# Side-chain swaps in a minibinder for a Streptacidiphilus protein

The starting design is a helical, 91-residue minibinder that lies against the strands of its target, a pyridoxamine 5'-phosphate oxidase family protein from Streptacidiphilus. Nothing here comes from an assay: all structures and effects on binding are model predictions.

Target: MTTLPAQHLDRADALDLLATARTGRVIYTVAAMPAVWPSFFQVAPDGGVLLRTPAGSEPARAVGGTLVAFEADRLDDDGGGWCVTLLGRAVVSAGDGATGAVEIHILPEAVHGRLFPALADG

Starting binder: SSKAILKWLKEQFEEMLEDGEEEAVEVMLRFIDDLRKVSKMSKEEFREEYEKIYGKELTDEEVDEMYEDSLENQEEYDEAFEEIIELAKKR

Computed backbone of the complex, before any changes:
């Protein structure tokens, strides 16, 4: 079975799809090794990603000032869906101290998205 | 695992090249260059960064093992990343 070709999305369409998701994953470096952290997130007014993590967590300690990737996707049972990867520098700031979380803002230096057509059945 | 993440990153890079996303390609090149820094670190630089992130001291034995494991894993993927980096530069 030949996979149907994915359709490349422009930035605006990719960001619109990204904004429909509630969870994604940060891909970052720890001591020059890759790591991944799943998280709830929102799309920030600048088109970047805003998320919160526990203050003592690995990404909270590791990502500040570094370049990271963030990915979200939706895959339906019929193979259709989309994926969006956003890349940029991460800015870590103190959140509300009562929650024990920091905020991570990933700047939207690049956005790449694809739309997947549903798989043909038969 | 680090192996699965590296495979995913390579696939993303290939897709960005195929789609002609020049900004994404350029940022991904920078990201991959950062991932390859472990072969450029001394063992003590590796210890310092790891201890900063986790806030605890490592024994000499822990550092030796973790550093060597990181280098071995990294070596396998350096060749694959170098190939796709060269392809990106030819675009």
């Amino acid at each position: 079975m030949t996979t149907l070709p994915a359709q490349h999305l422009d930035r605006a369409d990719a960001l619109d799809l990204l904004a429909t998701a509630r969870t994604g994953r940060v891909i970052y470096t720890v001591a020059a090794m890759p790591a991944v952290w799943p998280s709830f997130f929102q799309v920030a007014p600048d088109g970047g990603v805003l998320l919160r993590t526990p203050a003592g967590s690995e990404p909270a300690r590791a990502v500040g000032g570094t370049l990271v990737a963030f990915e979200a996707d939706r895959l339906d049972d019929d193979g259709g869906g989309w994926c969006v990867t956003l890349l940029g520098r991460a800015v870590v700031s103190a959140g509300d101290g009562a929650t024990g979380a920091v905020e991570i803002h990933i700047l939207p230096e690049a956005v790449h998205g694809r739309l997947f057509p549903a798989l043909a059945d038969g | 695992s680090s192996k699965a993440i590296l495979k995913w990153l390579k696939e993303q890079f290939e897709e960005m090249l195929e789609d002609g996303e020049e900004e994404a390609v350029e940022v991904m090149l920078r990201f991959i260059d950062d991932l390859r820094k472990v072969s450029k670190m001394s063992k003590e630089e590796f210890r310092e960064e790891y201890e900063k992130i986790y806030g605890k001291e490592l024994t000499d034995e822990e550092v030796d093992e973790m550093y060597e494991d990181s280098l071995e894993n990294q070596e396998e993927y350096d060749e694959a990343f170098e190939e796709i980096i060269e392809l990106a530069k030819k675009r």

The binder's first helix runs from target Pro34 to target His8, His112 and Arg114, which face a cluster of acidic side chains. Its second helix covers target Leu67 and Leu87, and its third reaches target Ala31, Glu58 and Arg61.

Each candidate makes swaps in the current lead, the best binder design so far. Residues belong to the binder unless marked as the target's.

## Glu21Asp

Q: After Glu21Asp, is the binder predicted to attach better than before?

A: Yes, it is predicted to attach better, and becomes the current lead. Like glutamate, Asp21 hydrogen-bonds from its loop to target His8 and rests against target His8 and His112. Elsewhere, Glu15 gains a backbone hydrogen bond to target Arg114, and Phe31 reaches target Leu87. The shorter acid may let the binder settle more snugly.

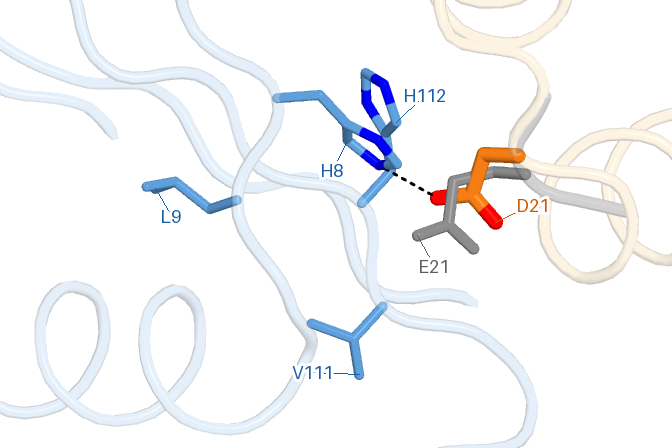
Glu21Asp, with the old side chain gray, the new one orange, and target His8, Val111 and His112 blue. These views use one predicted model apiece and draw its polar contacts as dashes; the text goes by what most predictions agree on, which may be fewer bonds.

## Ser2Ala + Glu15Ala

Q: True or false: with Ser2Ala + Glu15Ala, predicted binding falls below the current lead's.

A: False; predicted binding is about as good, and the lead stays. Position 2 still touches target Pro34. Ala15 gives up a salt bridge and backbone hydrogen bond to target Arg114, perhaps affordably because Glu18 and Asp19 also pair with that arginine.

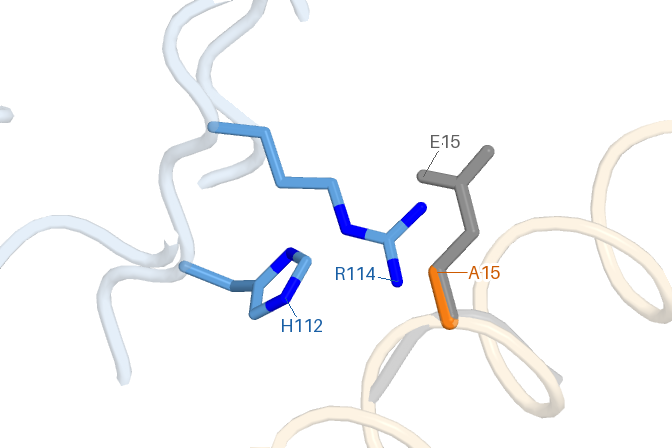
Glu15Ala beside target His112 and Arg114.

## Leu35Ile

Q: Can Leu35Ile be regarded as beneficial for predicted engagement of the target?

A: No, it is inconsequential in the model and is not kept. In helix 2, leucine touches target Thr29 and Pro34, while isoleucine reaches only the threonine. New contacts elsewhere, with target Ala69 and Ala110, may offset the loss.

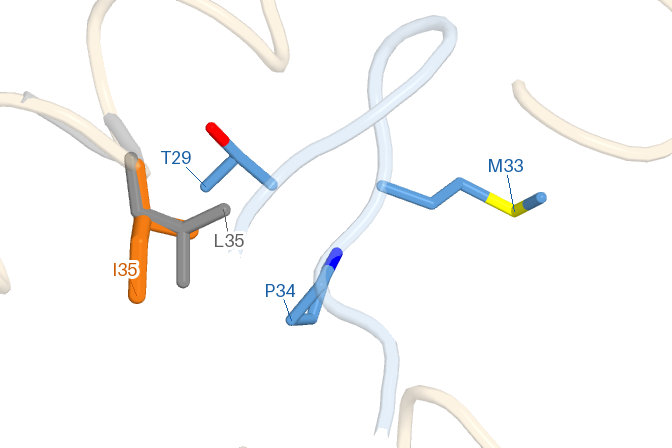
Leu35Ile with target Thr29, Met33 and Pro34.

## Asp21Tyr

Q: Could you say whether Asp21Tyr makes the modelled binder attach better?

A: No, it is predicted to attach far less well, so Asp21 stays. Tyrosine still lies against target His8 and His112, but trades the hydrogen bond to the former for one to target Val111's backbone. Glu18 also loses its salt bridge to target Arg114. A bulky, neutral ring seems to suit this spot poorly.

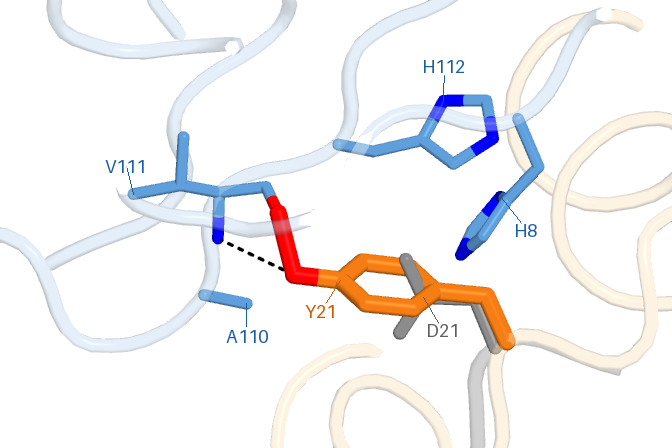
Asp21Tyr among target His8, Ala110, Val111 and His112.

## Lys52Arg + Ile53Val

Q: True or false: with Lys52Arg + Ile53Val, the design is expected to bind less well than the current lead.

A: False; it is now expected to bind better, and both swaps carry forward. In helix 3, Lys52 has no lasting target contact, whereas Arg52 forms backbone-mediated hydrogen bonds with target Arg61. Val53 drops isoleucine's backbone bond to that residue but keeps its packing and adds target Glu58. The helix may sit better, though neither swap can be credited separately.

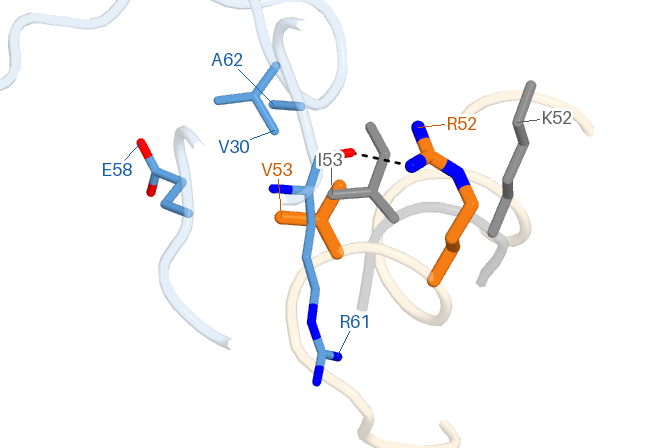
Lys52Arg + Ile53Val near target Val30, Glu58, Arg61 and Ala62.

## Asp21Tyr + Ser39Met

Q: Does Asp21Tyr + Ser39Met benefit computed engagement?

A: No, it is predicted to be highly detrimental and is dropped. Position 39 only grazes target Ala32 with either side chain. Tyr21 again forfeits the hydrogen bond to target His8, and its earlier result alone makes it the likely cause.

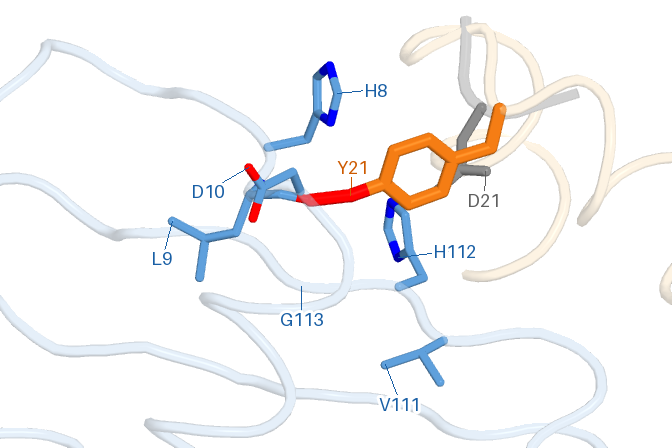
Asp21Tyr with target His8, Asp10, Val111 and His112.

## Glu15Tyr + Glu18Gln + Asp19Thr + Glu49Phe

Q: After Glu15Tyr + Glu18Gln + Asp19Thr + Glu49Phe, is attachment predicted to improve?

A: No, predicted attachment is far poorer, and the lead stands. The three helix 1 swaps erase their salt bridges to target Arg114, and Thr19 lacks aspartate's hydrogen bond to target His112. Phe49 touches target Ala31 but loses glutamate's bond to its backbone. Neutralizing the acidic cluster is a plausible cause, though not an isolated one.

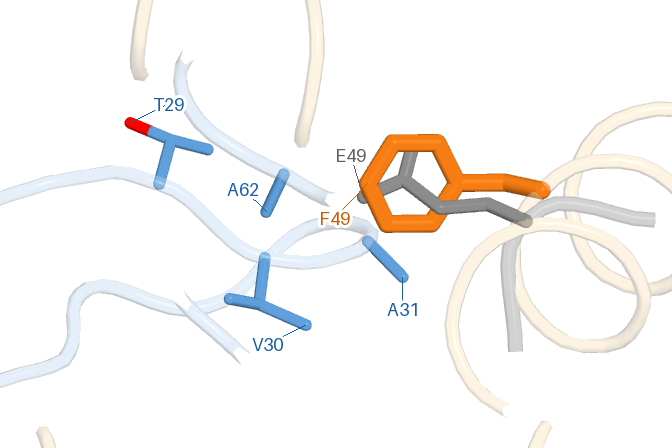
Glu49Phe beside target Thr29, Val30, Ala31 and Ala62.

## Glu15Asp + Ala24Tyr

Q: True or false: with Glu15Asp + Ala24Tyr, modelled binding falls short of the current lead's.

A: True, modelled binding is much weaker, and neither swap is kept. Asp15 still pairs with target Arg114, but Glu18 and Asp19 no longer do, and Asp21 loses its bond to target His8. Ala24 brushes target Ala110 and His112; tyrosine finds no stable contact, and its bulk may disturb the neighboring acids.

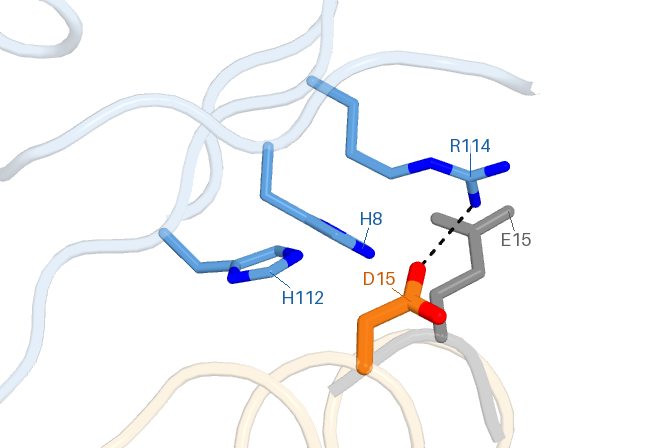
Glu15Asp with target His8, His112 and Arg114.

## Leu35Phe

Q: Can Leu35Phe be counted as beneficial for predicted engagement?

A: No, it is detrimental in the model and is set aside. Phenylalanine touches target Thr29 and Pro34 as leucine does, but Met41 leaves target Ala32 and Glu49 loses its bond to target Ala31's backbone. The larger ring may crowd this target loop.

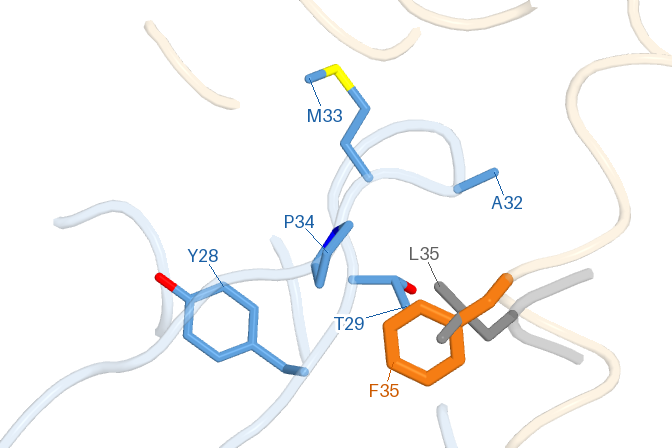
Leu35Phe among target Thr29, Ala32, Met33 and Pro34.

## Glu15Ala

Q: With Glu15Ala alone, is the binder expected to attach better?

A: No, it is expected to attach about as before, so Glu15 remains. Alanine loses the salt bridge to target Arg114 and makes a backbone hydrogen bond to it instead. This acid appears dispensable while Glu18 and Asp19 are present.

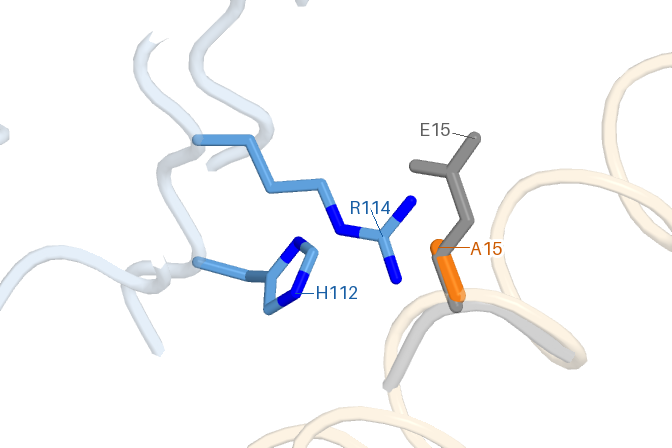
Glu15Ala near target His112 and Arg114.

## Ser2Ala + Met28Phe + Arg30Lys + Leu35Gln

Q: True or false: Ser2Ala + Met28Phe + Arg30Lys + Leu35Gln weakens predicted binding relative to the current lead.

A: False; predicted binding improves, and this candidate takes the lead with all four swaps. Where leucine only packs, Gln35 hydrogen-bonds to target Thr29 and to the backbones of target Thr29 and Leu67. Lys30 sheds arginine's closeness to the like-charged target Arg89, along with a salt bridge to target Glu109. Ala2 and Phe28 keep the contacts with target Pro34 and Leu87, respectively. New hydrogen bonds and less repulsion could explain the gain, but their shares are unknown.

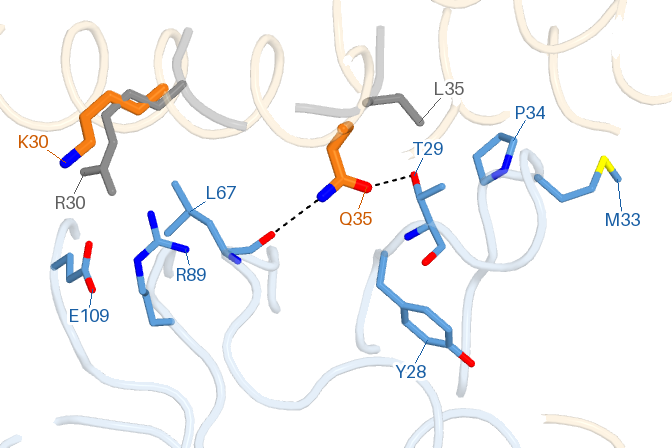
Arg30Lys + Leu35Gln with target Thr29, Leu67, Arg89 and Glu109.

## Met41Leu + Glu76Gly

Q: Is Met41Leu + Glu76Gly beneficial for modelled engagement?

A: No, it is predicted to be inconsequential, and the lead is unchanged. Leu41 adds target Ala32 to methionine's contact with target Ala31, apparently too little to matter. Position 76, in helix 4, holds no persistent contact either way.

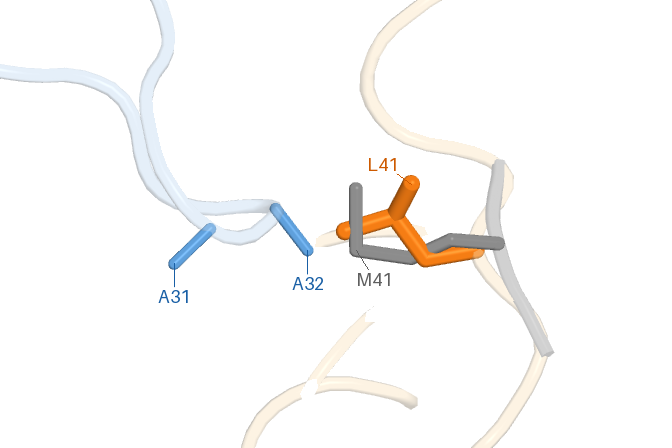
Met41Leu beside target Ala31 and Ala32.

## Glu15Lys + Met16Ser + Gly55Leu + Tyr77Phe

Q: Could you say whether Glu15Lys + Met16Ser + Gly55Leu + Tyr77Phe improves computed attachment?

A: No, computed attachment is far worse, and the candidate is discarded. Lys15 replaces a salt bridge with a like charge beside target Arg114. Ser16 hydrogen-bonds to target His112 but loses methionine's packing there and on target Thr85. Phe77 lacks the hydroxyl for bonding to target Thr29. Any of these may outweigh Leu55's new packing against target Arg61.

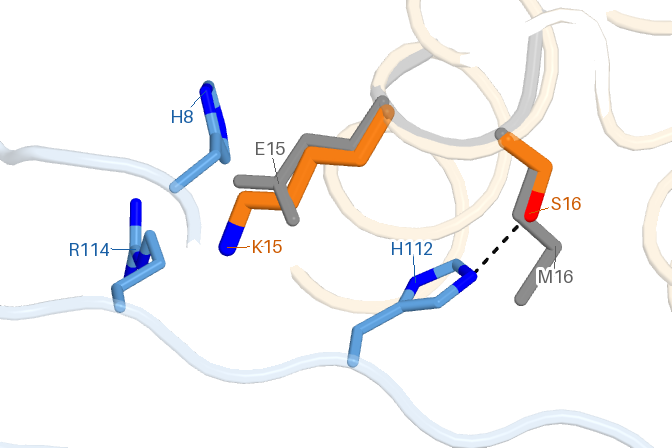
Glu15Lys + Met16Ser near target His8, His112 and Arg114, with the old binder laid onto the new pose.

## Glu68Ala

Q: True or false: with Glu68Ala, the design is no longer predicted to bind as well as the current lead.

A: False; it is predicted to bind about as well, and the lead stays. Neither side chain at this helix 4 position holds a target contact, which probably explains the indifference.

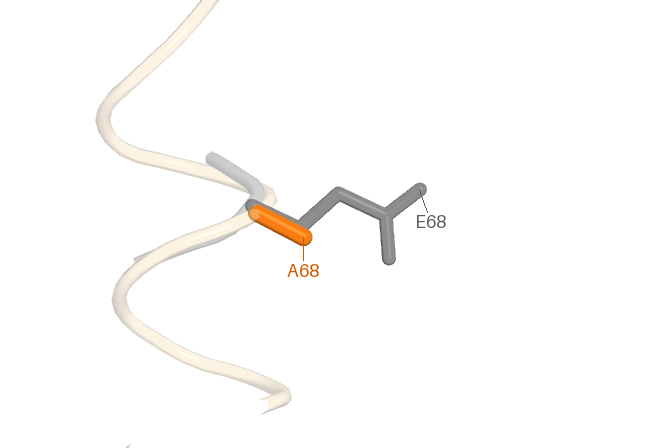
Glu68Ala, with no target residue near enough to draw.

## Glu15Ala + Asp19Glu + Asp34Lys + Phe46Trp

Q: Can Glu15Ala + Asp19Glu + Asp34Lys + Phe46Trp be regarded as beneficial for predicted engagement?

A: No, it is strongly detrimental in the model and is not adopted. Positions 15, 18 and 19 all lose their salt bridges to target Arg114, although Glu19 remains acidic. Lys34 touches target Leu67 but gives up aspartate's pairing with target Arg89. Trp46 adds a hydrogen bond to target Ala31's backbone, seemingly too little to repay the lost charge pairs.

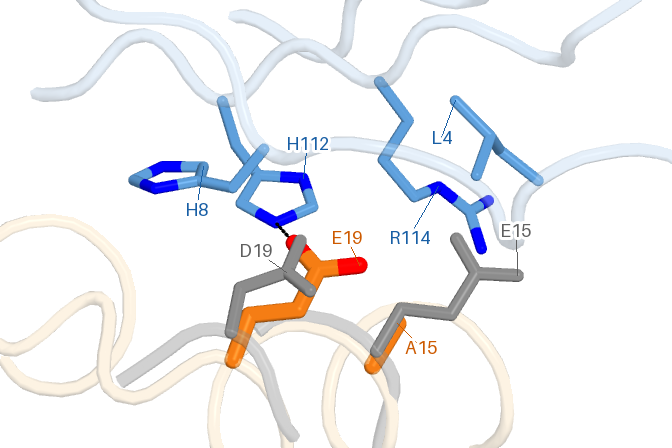
Glu15Ala + Asp19Glu with target His8, His112 and Arg114.

## Ile5Met + Asp19Thr + Phe28Tyr + Asp34Trp

Q: After Ile5Met + Asp19Thr + Phe28Tyr + Asp34Trp, is the binder predicted to attach better?

A: No, it is predicted to attach far less well, and the lead holds. Met5 exchanges target Ala35 and Val36 for target Ile27, while Tyr28 stays on target Leu87. Thr19 loses the bonds to target His112 and Arg114, and Trp34 the salt bridge to target Arg89. Lost charge pairing may again contribute, though no swap is tested alone.

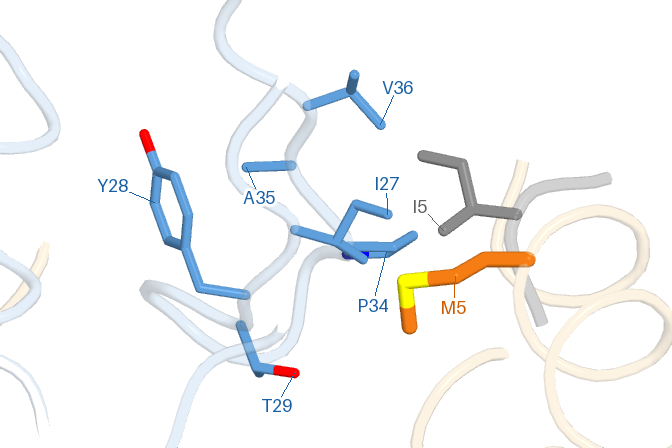
Ile5Met among target Ile27, Pro34, Ala35 and Val36.

## What this target wants

The best design carries Ser2Ala + Glu21Asp + Met28Phe + Arg30Lys + Leu35Gln + Lys52Arg + Ile53Val. It is predicted to bind far better than the start, with a confidently modelled interface.

Final binder: SAKAILKWLKEQFEEMLEDGDEEAVEVFLKFIDDQRKVSKMSKEEFREEYERVYGKELTDEEVDEMYEDSLENQEEYDEAFEEIIELAKKR

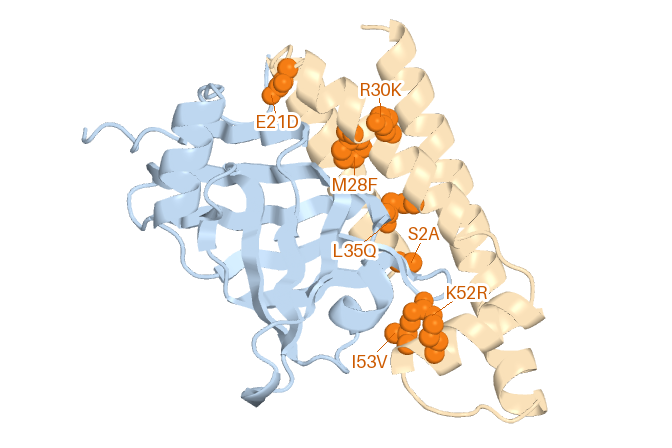
The final complex, with the target pale blue, the binder pale orange and the changed side chains as orange spheres.

The predictions favor acids facing target His8, His112 and Arg114: aspartate at 21 most clearly, and probably Asp19 and Glu18, while position 15 tolerates alanine. Asp34 supplies a partner for target Arg89. Hydrophobic side chains carry the packing, with Ile5 on target Pro34 to Val36, Trp8 and Leu9 on target Ile27, and Val27, Phe28 and Phe31 around target Leu87. Gln35 and Arg52, which hydrogen-bond to the target's backbone, are favored along with their companion swaps.

The predictions argue against tyrosine at 21 and phenylalanine at 35. With less certainty, because the swaps come in groups, they also discourage bulk at 24, a positive charge at 15, and removing the acids that pair with target Arg89 and Arg114.